Side-chain swaps in a minibinder against an ArnR1-like protein

The target is an ArnR1-like winged helix-turn-helix domain-containing protein from Sulfolobaceae, possibly just one domain of it.

Target sequence: MRRNTNPLRCEHVFKLLISLSSSPKAITELQLETRISPAAFYNTVIPSLKELELVEETYEQGKHNSVKRIIKITEKGRKLIETLMEIWSTAIIE

Starting binder, 66 residues: SDADELRRRLDELAQAAREGRGSKDELIRESKRLLRRFKRSTGSIRERLDFLDRIANIVLILFRRQ

Predicted starting complex, target first:
Amino acid sequence: MRRNTNPLRCEHVFKLLISLSSSPKAITELQLETRISPAAFYNTVIPSLKELELVEETYEQGKHNSVKRIIKITEKGRKLIETLMEIWSTAIIE
Amino acid sequence: SDADELRRRLDELAQAAREGRGSKDELIRESKRLLRRFKRSTGSIRERLDFLDRIANIVLILFRRQ
Repeated sequence: MRRNTNPLRCEHVFKLLISLSSSPKAITELQLETRISPAAFYNTVIPSLKELELVEETYEQGKHNSVKRIIKITEKGRKLIETLMEIWSTAIIE
Repeated sequence: SDADELRRRLDELAQAAREGRGSKDELIRESKRLLRRFKRSTGSIRERLDFLDRIANIVLILFRRQ
């Protein structure tokens, strides 16, 4: 392979943004819910979505000095998933 | 075939997106129009999923450059 072989896949974008449309989530909860492999999720999907400004990461204090990584969808991310959902509804309902 | 023509037109939309030709709303509208025609042209489930994947990629291209 002559290049980075970790491309952002459209199916992963869809899964992530649908899940986050309902609420922000802890990053570990999000990985489990979407069922994306840990390698793809942590090394490719999350970094790519942050770079594209489709999601953002914040931190919350958990129990006894633990820190929770929280992922939330941005307005740009909401627009993208709304567009994809509209396209999918055209494919399914019609 | 009709399905091949629709795929060729979709590839043209993808190229227009990459080159910045046409507005985002126009290209999305055209992509949806082609999808509706493709559904009526009797593609297999796998062909329909391929068509949808191509359209999703066009949308990602359009949002990448904003």

The site is mostly helical. It runs along the target from K76 to I92, continues into the loop residues I93 and E94, and also takes in R3, C10, V13 and L52. The binder faces it mainly with helices 2 and 3. All structures and binding effects here are computed, not measured. Each mutant is built on the reference, the best design so far, and compared with it.

Is the binder improved by L49->V? It appears not; predicted binding is about the same. In helix 3, L49 rests against the target's W88, whereas the shorter valine makes no steady contact, so this interaction seems dispensable. The reference keeps leucine.

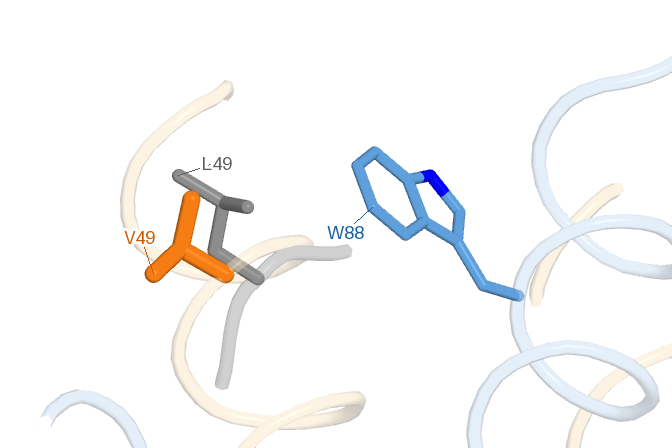
L49->V beside target W88, with the old side chain gray, the new one orange and target residues blue. Each close-up shows one of several predicted models, with close polar atoms joined by dashes; the text counts only contacts that most of the models share.

After I28->T, does the binder attach better than before? No, it is predicted to attach less well. I28 in helix 2 lies against the target's T83. Threonine is smaller and more polar and may cover that spot poorly, but the mutant cannot be placed reliably on the target.

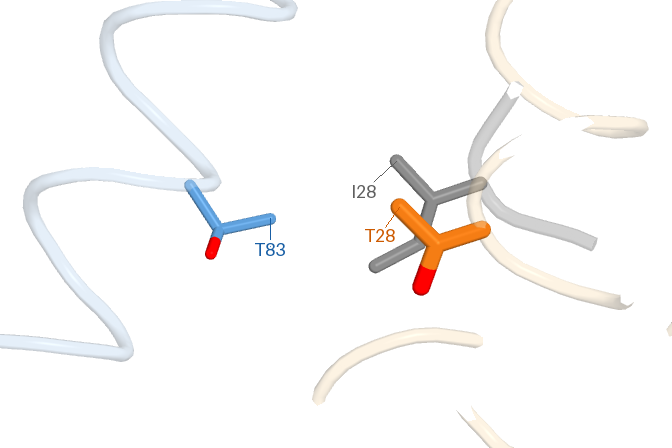
I28->T beside target T83.

Is the binder worse than the reference after R36->G/K39->E? Yes, it is predicted to bind worse, and its position becomes uncertain. In helix 2, R36 touches target T90, while K39 hydrogen-bonds to the backbone of target T90, A91 and E94. Glutamate cannot donate those bonds and may repel E94, and glycine may loosen the helix. Either swap could be responsible.

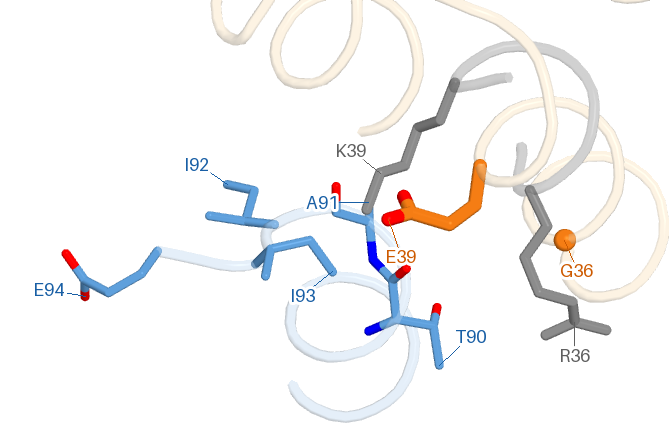
R36->G/K39->E with target residues T90 through E94.

Suppose V59->F were present. Would the design become a poorer binder? Yes, a poorer one in the prediction. V59 in helix 3 fits against target T83 and L84. A rigid aromatic ring may be too bulky there, though no dependable model of the complex confirms this.

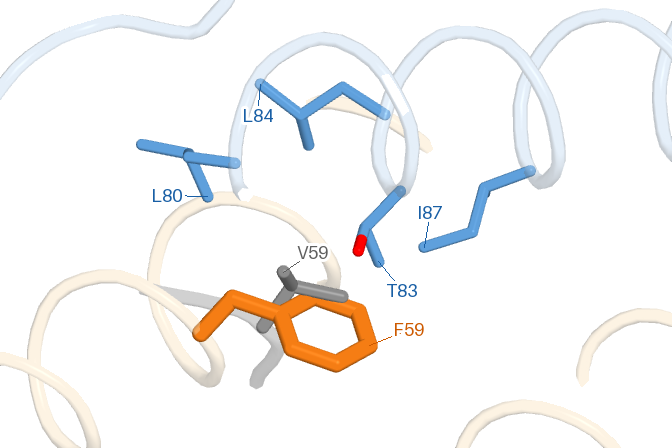
V59->F among target L80, T83, L84 and I87.

Which better describes the F63->N mutant, stronger than the reference or weaker? Weaker, as computed. Near the end of helix 3, F63 lies against target K76, K79 and L80 and forms a backbone hydrogen bond with K76. The new contacts are uncertain, but a small polar amide probably cannot replace the ring's broad nonpolar surface.

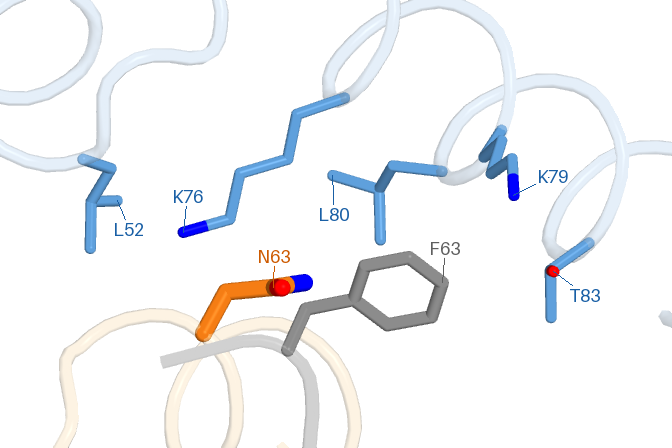
F63->N near target K76, K79 and L80.

Is the binder improved by K32->R/F63->I? It appears not; predicted binding worsens, with no trustworthy arrangement of the two chains. K32 in helix 2 forms a salt bridge with target E86 and touches I87. Arginine keeps the charge and isoleucine keeps position 63 nonpolar, so shape may matter at one or both positions.

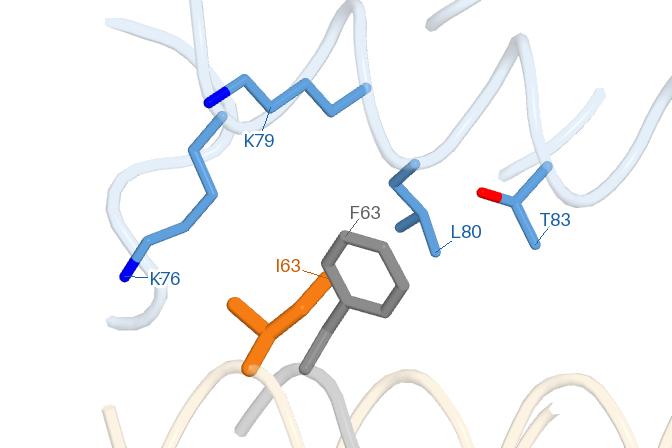
F63->I near target K76, K79, L80 and T83.

With K32->N, does the binder attach better than before? No, it is expected to attach less well. Asparagine is neutral and shorter than lysine, so it cannot form the salt bridge with target E86. That is a plausible cause, although the mutant's placement is unresolved.

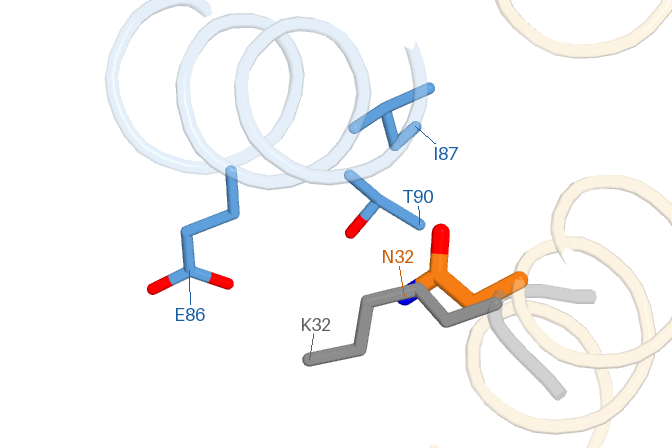
K32->N near target E86, I87 and T90.

Is the binder worse after its own L52->A swap? No, it is predicted to bind far better, and this mutant becomes the reference. The leucine in helix 3 touches target W88 and A91, while alanine touches only W88. Elsewhere, binder K39 and R48 gain hydrogen bonds to the target backbone at I93 and A91, respectively, although binder K32, R36 and K39 each lose some packing. The smaller side chain may let the helices settle into a better fit.

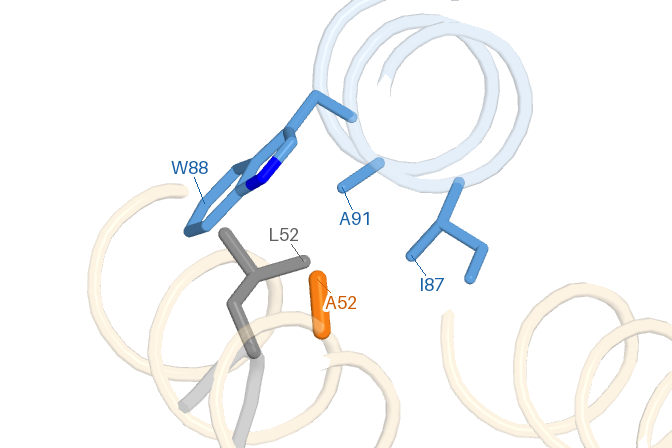
Binder L52->A beside target I87, W88 and A91.

Suppose R36->Y were present. Would binding suffer? No, it is modelled as about as good as before. R36 now only grazes target T90. Tyrosine makes fuller contact with it but brings no evident benefit, so arginine stays.

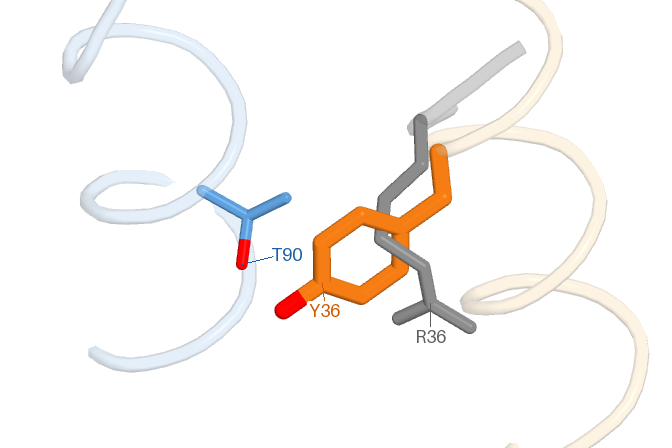
R36->Y beside target T90.

Is the R64->A mutant better described as a stronger binder or a weaker one? A stronger one by prediction, and it becomes the reference. At the end of helix 3, R64 hydrogen-bonds to target N6 and touches target L52. Alanine keeps only the latter contact, so the contacts alone do not explain the gain.

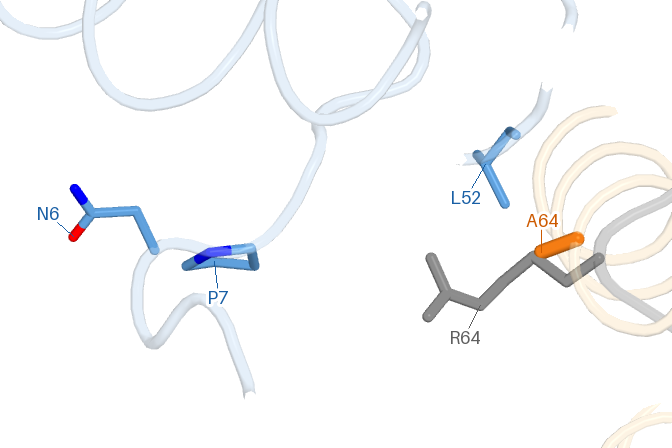
R64->A near target N6, P7 and L52.

Is the binder improved by D53->R/L60->I? It appears so; predicted binding improves, and both helix 3 swaps are carried forward. D53 touches target W88, whereas arginine reaches target C10. Isoleucine keeps leucine's contacts with target C10 and V13, and binder K32 regains its contact with target I87. The longer, oppositely charged side chain at 53, the altered branching at 60, or both could be helping.

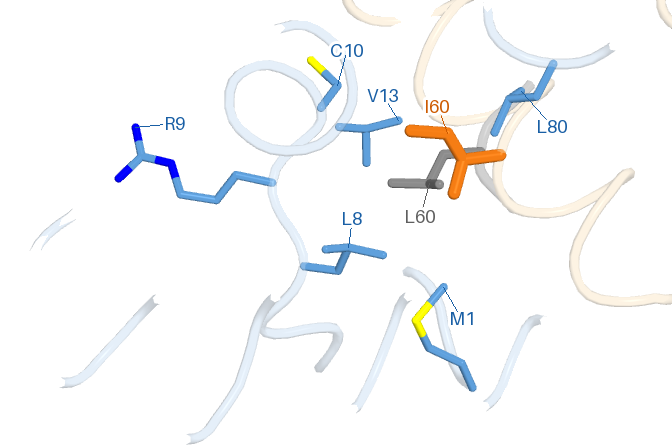
L60->I near target C10, V13 and L80.

After N57->W/I61->D, does the binder attach better? No, less well in the prediction. In helix 3, N57 only brushes target C10, while tryptophan spreads over L8, R9 and C10. Binder I60 shifts from target C10 to L80, and neither residue at 61 makes steady target contact. The ring may displace I60, or aspartate may destabilize the helix; the two effects cannot be separated.

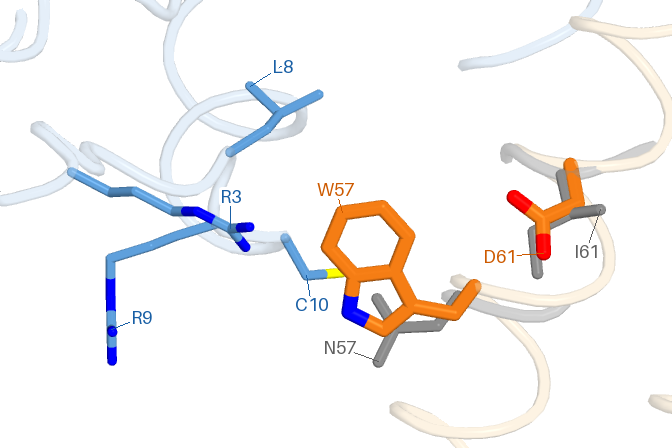
N57->W/I61->D near target R3, L8, R9 and C10.

Is the binder worse than the reference after N57->Q? No, computed binding is about the same. The longer amide skims target L8 as well as C10 without engaging either closely. The reference keeps asparagine.

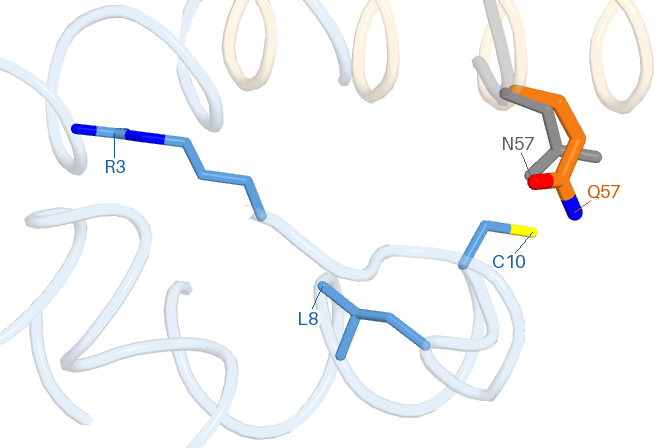
N57->Q near target R3, L8 and C10.

Suppose R18->K/L35->Y were present. Would the design be a poorer binder? Yes, it is predicted to be. In helix 1, lysine loses arginine's contact with target R3. In helix 2, L35 meets target T90 and A91, but tyrosine meets only A91. Binder K39 also loses its packing with target T90 and its hydrogen bond to I93, and binder F63 its packing with target K76. Crowding by tyrosine is plausible, but that swap is not tested alone.

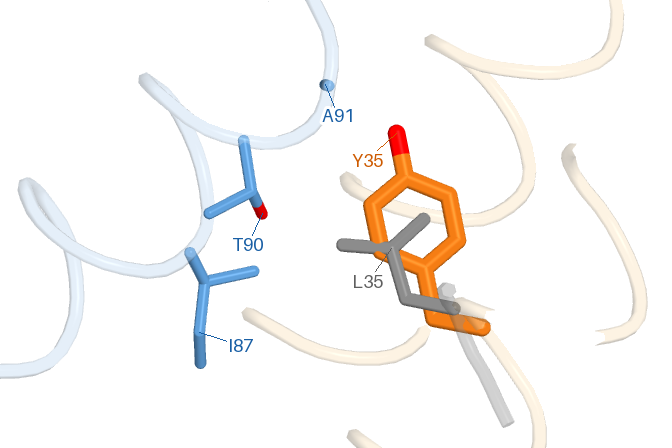
L35->Y beside target I87, T90 and A91.

Which describes V59->M/F63->N, stronger or weaker than the reference? Far weaker, as predicted. Methionine keeps valine's contacts with target T83 and L84 and adds I87. Asparagine keeps the backbone hydrogen bond with target K76 but loses the ring's contact with K79. Binder I28 and A64 also part from target T83 and L52, respectively. Extra bulk at 59 and lost nonpolar surface at 63 may both contribute, in line with the earlier single swaps.

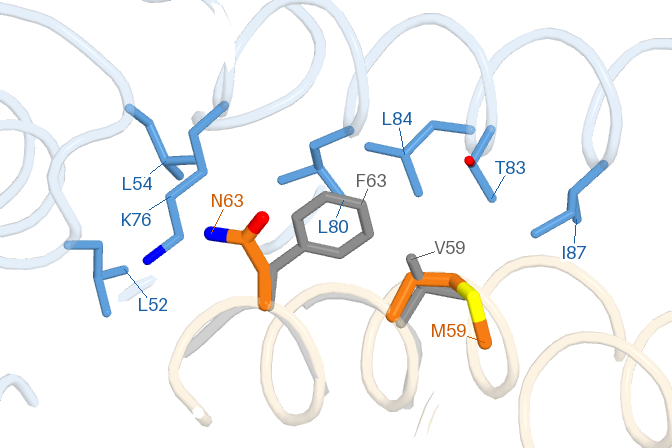
V59->M/F63->N among target K76, L80, T83, L84 and I87.

Is the binder improved by I45->F? It appears not; predicted binding hardly changes. I45 in helix 3 lightly touches target A91 and I92. Phenylalanine adds only a glancing contact with target E94, while binder F63 loses its packing with target K76. Isoleucine stays.

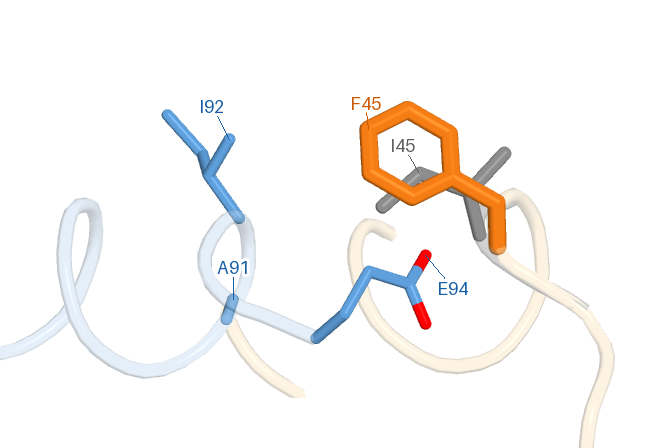
I45->F near target A91, I92 and E94.

After R18->H, does the binder attach better? No, it is expected to attach about as before, and the reference stands. Histidine gives up arginine's contact with target R3 at no apparent cost.

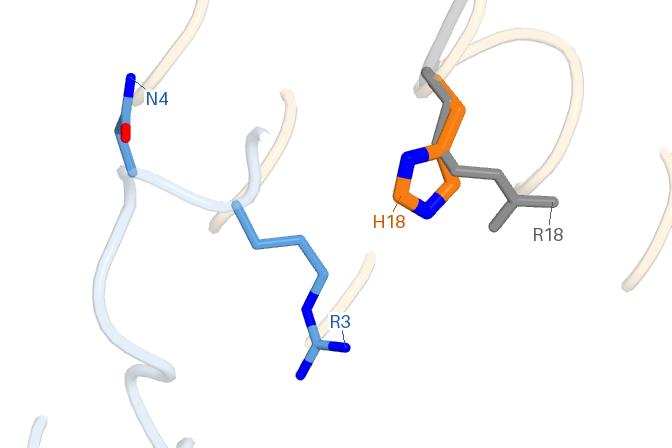
R18->H near target R3 and N4.

Is the binder worse after R18->E? No, predicted binding is about the same, and arginine is retained. Despite its opposite charge, glutamate makes no steady contact with target R3, which suggests that position 18 contributes little.

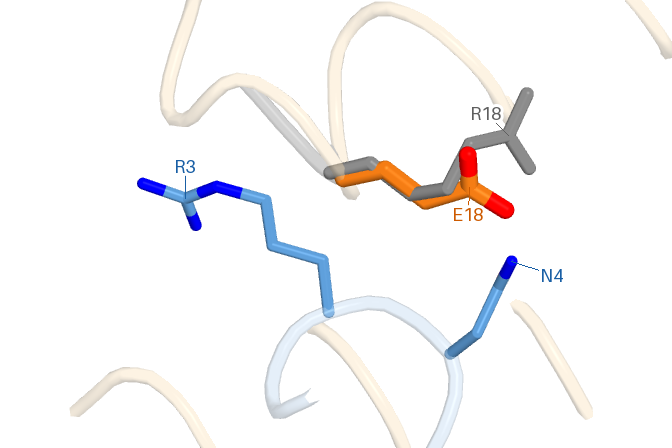
R18->E near target R3 and N4.

The best design overall carries L52->A/D53->R/L60->I/R64->A. It is predicted to bind far better than the start, and its interface is modelled with confidence.

Final sequence: SDADELRRRLDELAQAAREGRGSKDELIRESKRLLRRFKRSTGSIRERLDFARRIANIVIILFARQ

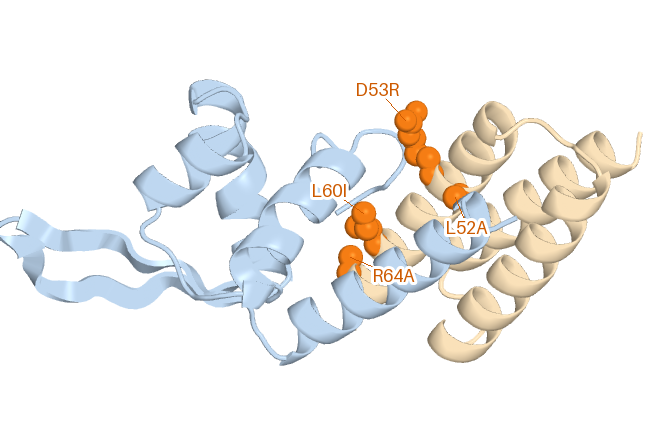
The whole final complex, with the target pale blue, the binder pale orange and the side chains that differ from the start as orange spheres.

Against this target, the predictions favor a closely fitted nonpolar face: binder I28 and V59 against target T83 and its surroundings, L35 against target T90 and A91, and an aromatic F63 against target K76, K79 and L80. Two binder lysines add polar contacts, K32 pairing with target E86 and K39 bonding to the backbone near the target's C-terminus. Alanine is favored at binder position 52, the largest gain, and at 64, while R53 and I60 are supported only as a pair. Binder positions 18, 45 and 49 tolerate the single swaps tried, as do 36 and 57.

The predictions argue against small polar residues at 28 and 63, a short neutral residue at 32 and a large ring at 59. With less certainty, because they come from paired swaps, they also discourage Y35, G36, E39, W57, M59 and D61 in the binder. Fit appears to matter more here than simply reaching additional target residues.